The surface this nanobody covered on UPF0102 protein BFP76_01445, from Amylibacter, consisted mainly of the end of a helix near the N-terminus and a strand near the C-terminus. Every structure and binding outcome described here came from computational prediction, not measurement.

Target: MNASQNYHAGQIAEEIVAQKYVAAGFDVISKRYRRREGEIDLVLGHKDKLYFVEVKKSSSFDKAAERINLHQISRIKNAAMRFLVDTGRKLETEMRFDAALVNGVGQVKVIANAF

Starting nanobody: EVQLQASGGGLVQPGGSLRLSCAASGITVSDAVMSWYRQAPGKQREVVATIQEDGRTRYQDSVEGRFTISRDMAKNTVYLQMNSLKPEDTAVYFCNAWELGPVAYDYWGQGTQVTVSS

Numbering is sequential along each chain, with no antibody scheme, and all mutations were in the binder. In the starting model, the binder's framework, CDR1 and CDR2 met the target around Gln19 to Gly25, while CDR3 reached target Lys20 and ran alongside Val108 to Ala112. Each variant was built on and compared with the reference, meaning the best design up to that point.

The first variant combined Thr50Met and Asp106Ile. Binder Thr50 had hydrogen-bonded to the backbone of target Ala23, and binder Asp106 had formed a salt bridge with target Lys20. The predicted outcome for binding was a steep decline, with no reliable placement of the nanobody. Both mutations replaced polar contacts with hydrophobic side chains, so either could have been responsible.

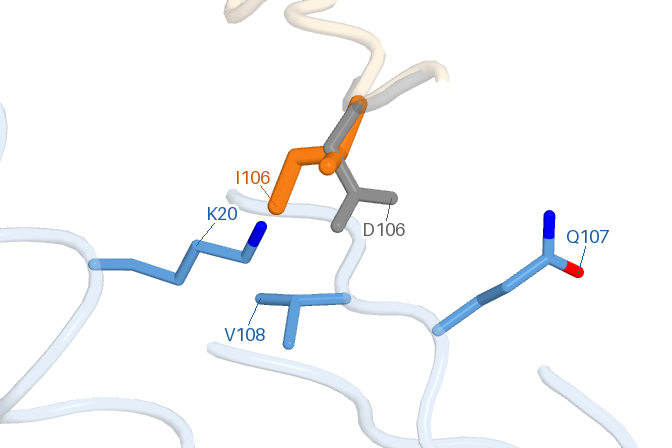
Asp106Ile overlaid on the reference pose, with the old side chain gray, the new one orange, and target Lys20, Gln107 and Val108 blue. Only one of the repeated predictions is pictured each time, with dashes for its possible hydrogen bonds; some don't hold up in repeat predictions, and the text doesn't count them.

Val33Thr and Tyr105Arg changed a valine resting against target Ala24 and a tyrosine lying against target Phe61 and Lys109. The pair was expected to weaken binding severely, and no dependable complex emerged. Polarity beside the alanine or positive charge beside the lysine may have hurt.

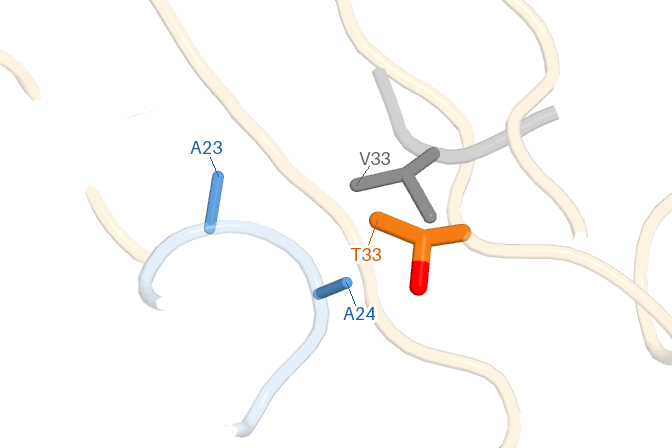
Val33Thr beside target Ala23 and Ala24.

Ala104Ser added a hydroxyl to a CDR3 residue whose backbone hydrogen-bonded to that of target Val110. With it, the binder's modelled hold tightened greatly, and this variant became the reference. The backbone bond stayed, and the gains appeared elsewhere: binder Asn96 hydrogen-bonded to target Lys20, binder Asp106 paired backbones with target Val108, and binder Trp98 traded contact with target Val108 for Ala24. Serine may have helped the whole loop settle against the target.

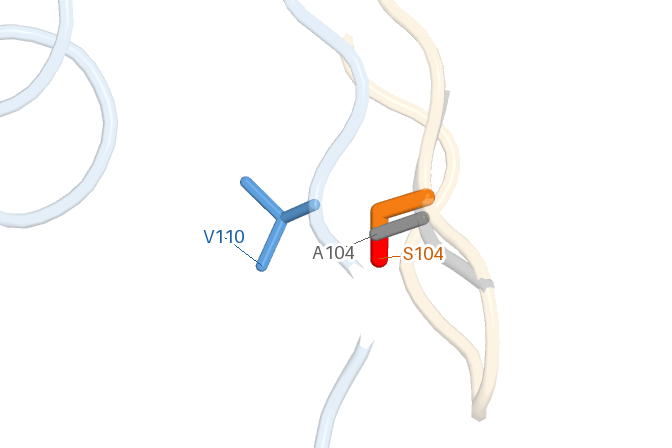
Ala104Ser beside target Val110.

Val103Leu lengthened a side chain that had leaned on target Lys109. Once it was made, the predicted interaction was badly undermined, leaving no trustworthy pose. Valine's beta branching favors an extended backbone, which may have mattered alongside the target strand.

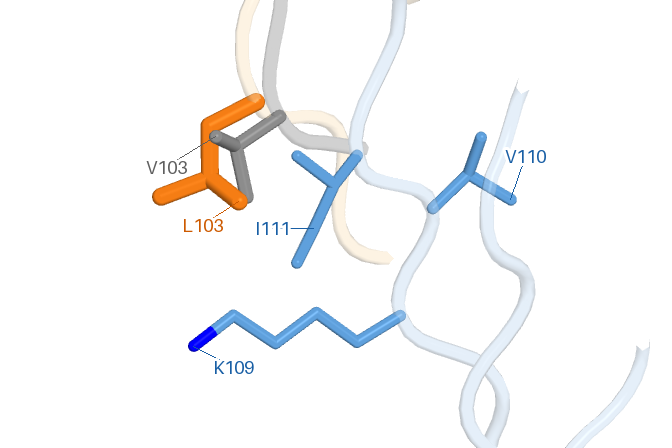
Val103Leu with target Lys109, Val110 and Ile111.

Ser35Arg and Tyr105Ile were made together. Binder Ser35 had only grazed target Ala23, while binder Tyr105 had touched target Phe61 and hydrogen-bonded to Lys109. The computed result was a large decline in binding, without a credible docked structure. Arginine may have been too big for the space by the helix, though its effect was not isolated.

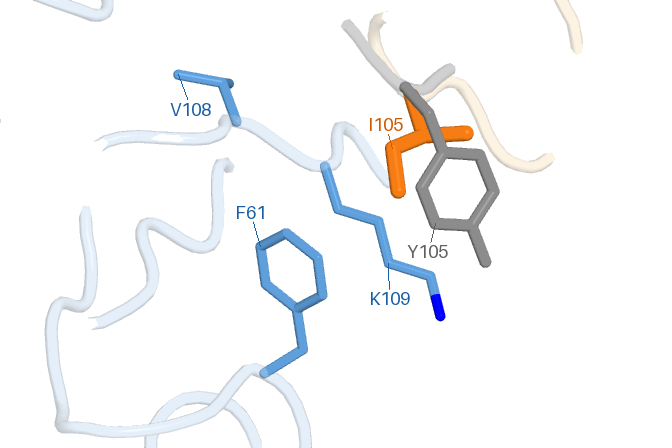
Tyr105Ile with target Phe61, Val108 and Lys109.

Gln52Glu put a negative charge on a CDR2 residue that had brushed target Ala23, Ala24 and Gly25. It was expected to weaken binding. Glutamate kept faint contact with only the latter two, and binder Trp98 lost its contact with target Ala24. The C-terminal end of a helix exposes backbone carbonyl oxygens, which probably made this an unwelcoming spot for an acid.

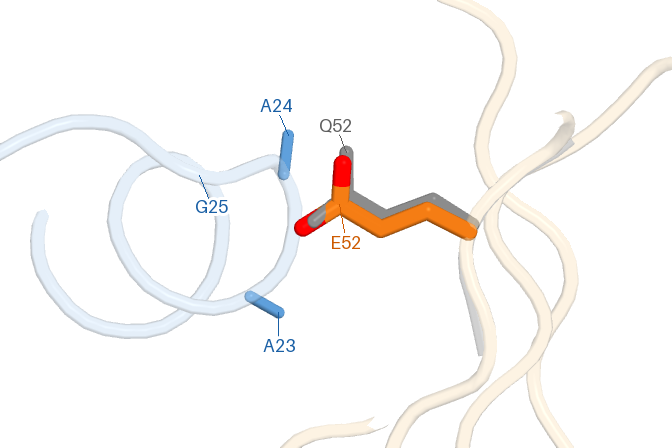
Gln52Glu near target Ala23, Ala24 and Gly25.

Gln52Arg replaced the same lightly engaged glutamine, and came with Arg56Ser, at a position lacking any consistent target contact in the reference. With these mutations the predicted hold tightened, and both were carried forward. Binder Arg52 hydrogen-bonded to the backbone of target Ala23 and lay against Ala24, while binder Ser56 remained unengaged. A positive hydrogen-bond donor plausibly suited the helix end, although removing the other arginine could also have contributed.

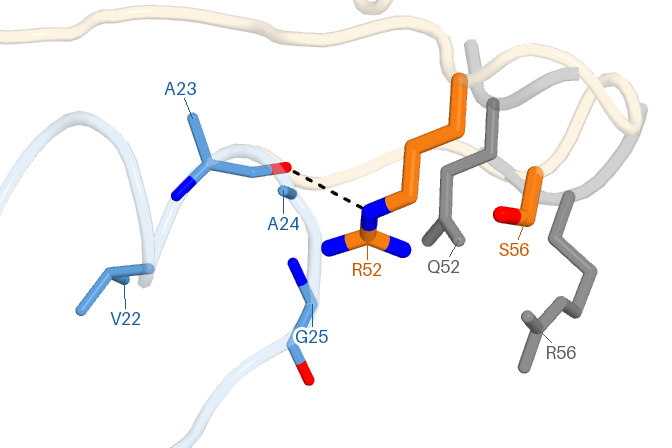
Gln52Arg and Arg56Ser with target Val22 through Gly25.

Pro102Asp altered a residue whose backbone had bonded to that of target Ala112. Once it was made, the computed interaction was roughly preserved, and the reference kept its proline. Aspartate formed the same bond, suggesting that the main chain mattered more here than the side chain.

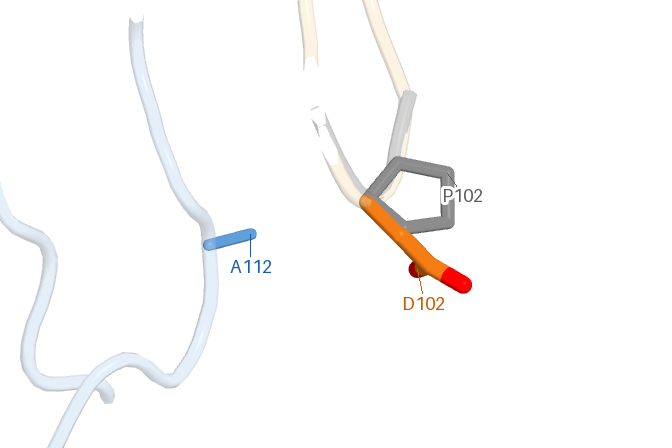
Pro102Asp beside target Ala112.

Asp106Lys reversed the charge of a residue that had made a salt bridge with target Lys20 and hydrogen bonds with the backbone of target Val108. The outcome was a sharp drop in predicted binding, and the nanobody could not be placed with confidence. Repulsion between the two lysines was a likely cause, on top of the lost salt bridge.

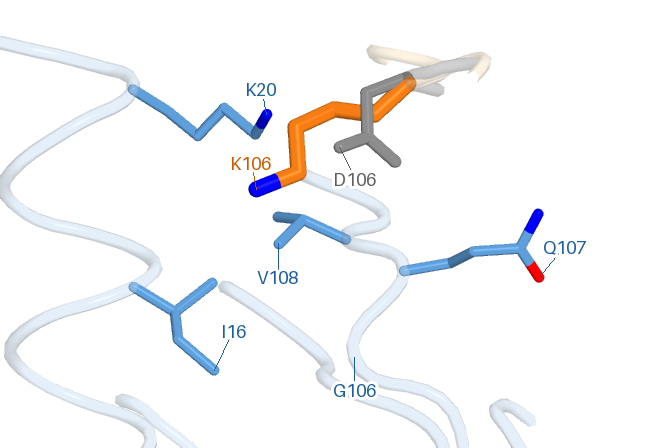
Asp106Lys overlaid on the reference pose, with target Ile16, Lys20 and Gly106 through Val108.

Ser35Arg was paired with Asn96Gln, changing the serine that skimmed target Ala23 and the asparagine that hydrogen-bonded to target Lys20. Together they were expected to weaken binding greatly, and gave no convincing complex. Glutamine keeps the amide but carries it one carbon farther out, so a misplaced hydrogen bond was as plausible as crowding by arginine.

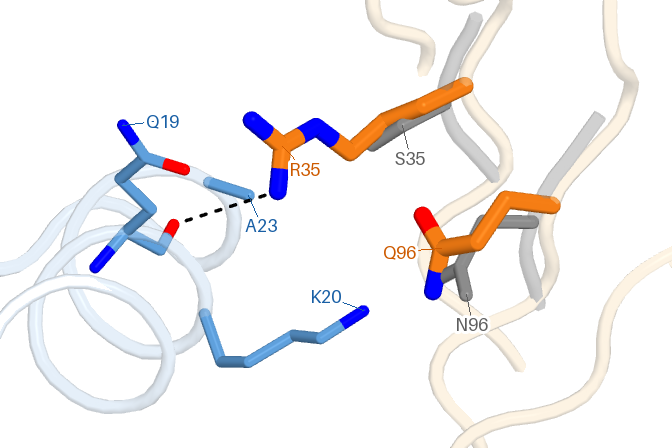
Ser35Arg and Asn96Gln with target Gln19, Lys20 and Ala23.

Arg58Ile shortened a CDR2 side chain that had rested on target Val22. With it, the modelled hold loosened. Isoleucine found no lasting contact, and binder Asp106 no longer nestled against target Val108. Although isoleucine is a natural chemical partner for valine, it probably lacked the reach of arginine's long aliphatic stem.

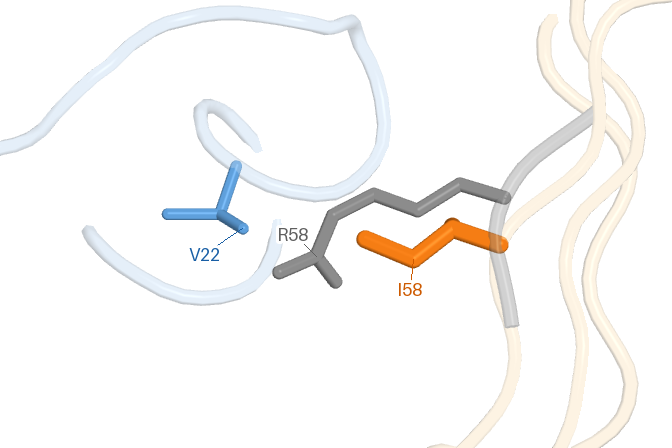
Arg58Ile near target Val22.

Trp98Val shrank a residue that had touched target Lys20, Tyr21, Ala24 and Val110. Once it was made, the predicted interaction was severely undermined, and the binding geometry became uncertain. The broad indole ring had bridged the target's helix and strand, a span presumably beyond valine.

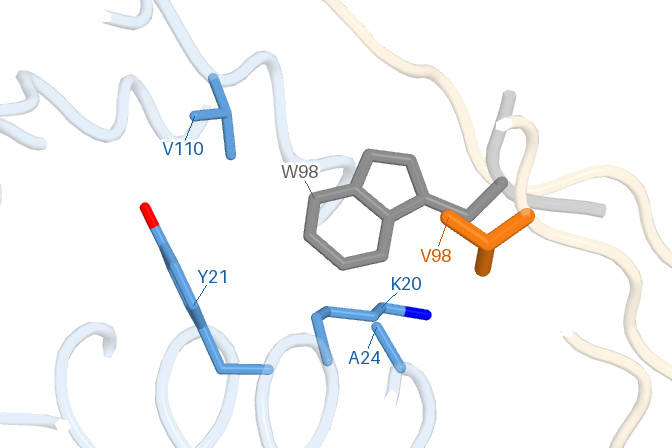
Trp98Val among target Lys20, Tyr21, Ala24 and Val110.

Ser104Tyr placed an aromatic ring on the residue that paired backbones with target Val110. The computed outcome for binding was a large decline. Tyrosine kept the backbone bond and even added side-chain contact with that valine, so the contacts did not explain the loss. The position may simply have favored small residues.

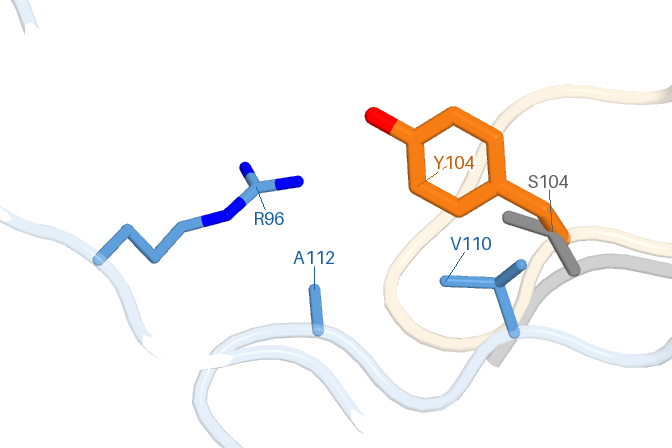
Ser104Tyr with the target's Arg96, Val110 and Ala112.

Asp106Tyr exchanged the carboxylate that engaged target Lys20 and Val108 for a bulky neutral ring. It was expected to weaken binding drastically, and no reliable arrangement was found. Isoleucine, lysine and tyrosine here had all accompanied large predicted losses, consistent with a need for the negative charge.

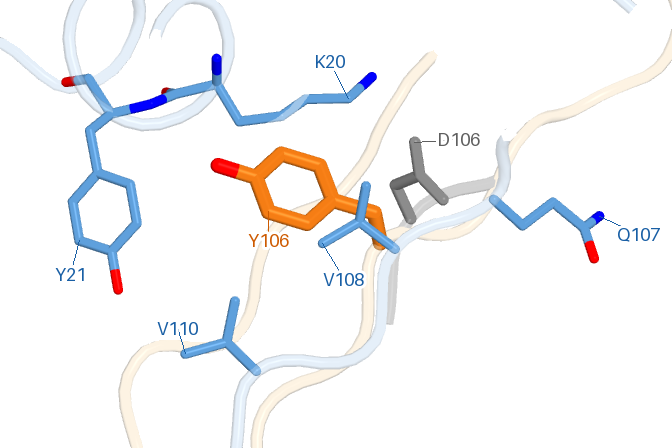
Asp106Tyr with target Lys20, Tyr21, Gln107, Val108 and Val110.

Asn96Phe removed the amide that hydrogen-bonded to target Lys20. With it, the predicted grip loosened dramatically, leaving no well-defined complex. Phenylalanine offers no oxygen to the lysine's amino group, and its size may also have crowded the site.

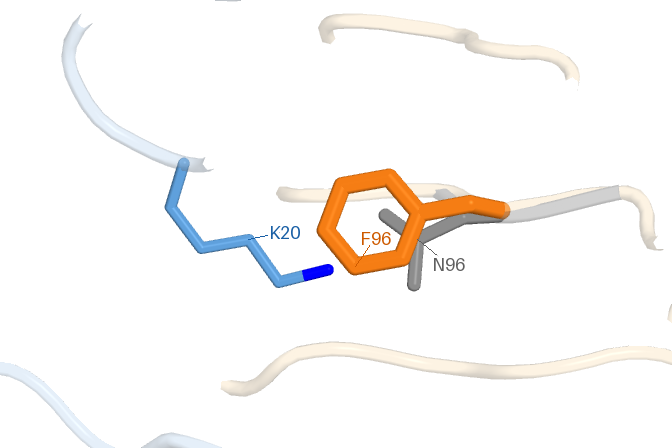
Asn96Phe overlaid on the reference pose, beside target Lys20.

Val103Met and Tyr105Arg changed two residues that had both contacted target Lys109, the tyrosine also reaching target Phe61. Once they were made, the modelled interaction was undermined. Methionine lay against target Ile111 instead, while arginine still touched target Lys109 but lost the hydrogen bond to it and the Phe61 contact. Binder Gln44 gained a hydrogen bond to the backbone of target Gly10. Either losing the valine or putting like charges together could have explained the decline.

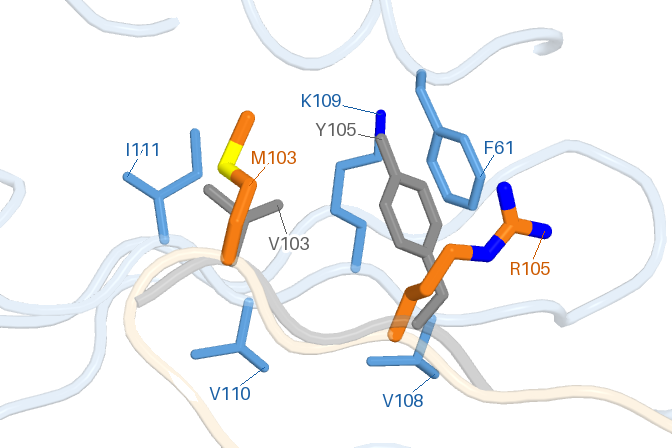
Val103Met and Tyr105Arg with target Phe61 and Val108 through Ile111.

Tyr105Gly deleted the side chain that had lain against target Phe61 and Lys109 and hydrogen-bonded to the latter. The predicted outcome for binding was an improvement, making this the new reference. Glycine had no persistent target contact, but binder Ser104 gained another hydrogen bond to the backbone of target Val110. Binder Tyr37 lost a hydrogen bond to target Lys20, and binder Asp106 kept its salt bridge but lost its close packing with that lysine and its backbone pairing with target Val108. The contacts alone did not account for the gain, though glycine's flexibility may have let the loop sit more comfortably.

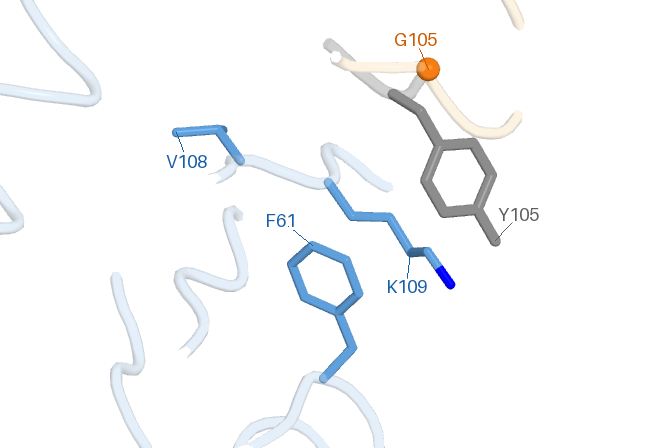
Tyr105Gly with target Phe61, Val108 and Lys109.

That variant was the best overall. It carried Gln52Arg, Arg56Ser, Ala104Ser and Tyr105Gly, had a confidently modelled interface, and was predicted to bind far better than the starting nanobody.

Final nanobody: EVQLQASGGGLVQPGGSLRLSCAASGITVSDAVMSWYRQAPGKQREVVATIREDGSTRYQDSVEGRFTISRDMAKNTVYLQMNSLKPEDTAVYFCNAWELGPVSGDYWGQGTQVTVSS

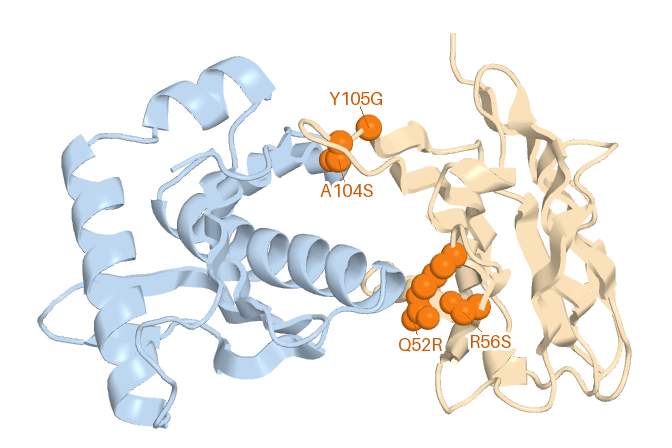
The whole final complex, with the target pale blue, the binder pale orange, and side chains that differ from the start as orange spheres.

Taken together, the predictions favored a binder that held the target's helix and strand at once. At the center, they favored a large aromatic at binder position 98 to bridge the two, and polar partners for target Lys20: an acid at binder 106 and a short amide at 96. Along the strand, binder 102 and 104 supplied backbone hydrogen bonds. Proline and aspartate did about equally well at 102, while valine at 103, a small serine at 104 and glycine at 105 did best. At the helix end, the models preferred arginine at binder 52 (tested only alongside serine at 56) to bond with the target backbone, and a long arginine at 58 to reach target Val22. Binder Val33 and Thr50 covered the helix alanines, but neither was mutated alone.

The predictions argued against removing the partners of target Lys20 and, in the binder, against shrinking Trp98, lengthening Val103, adding bulk at 104 or placing an acid at 52. Less certainly, they also disfavored arginine at 35 or 105.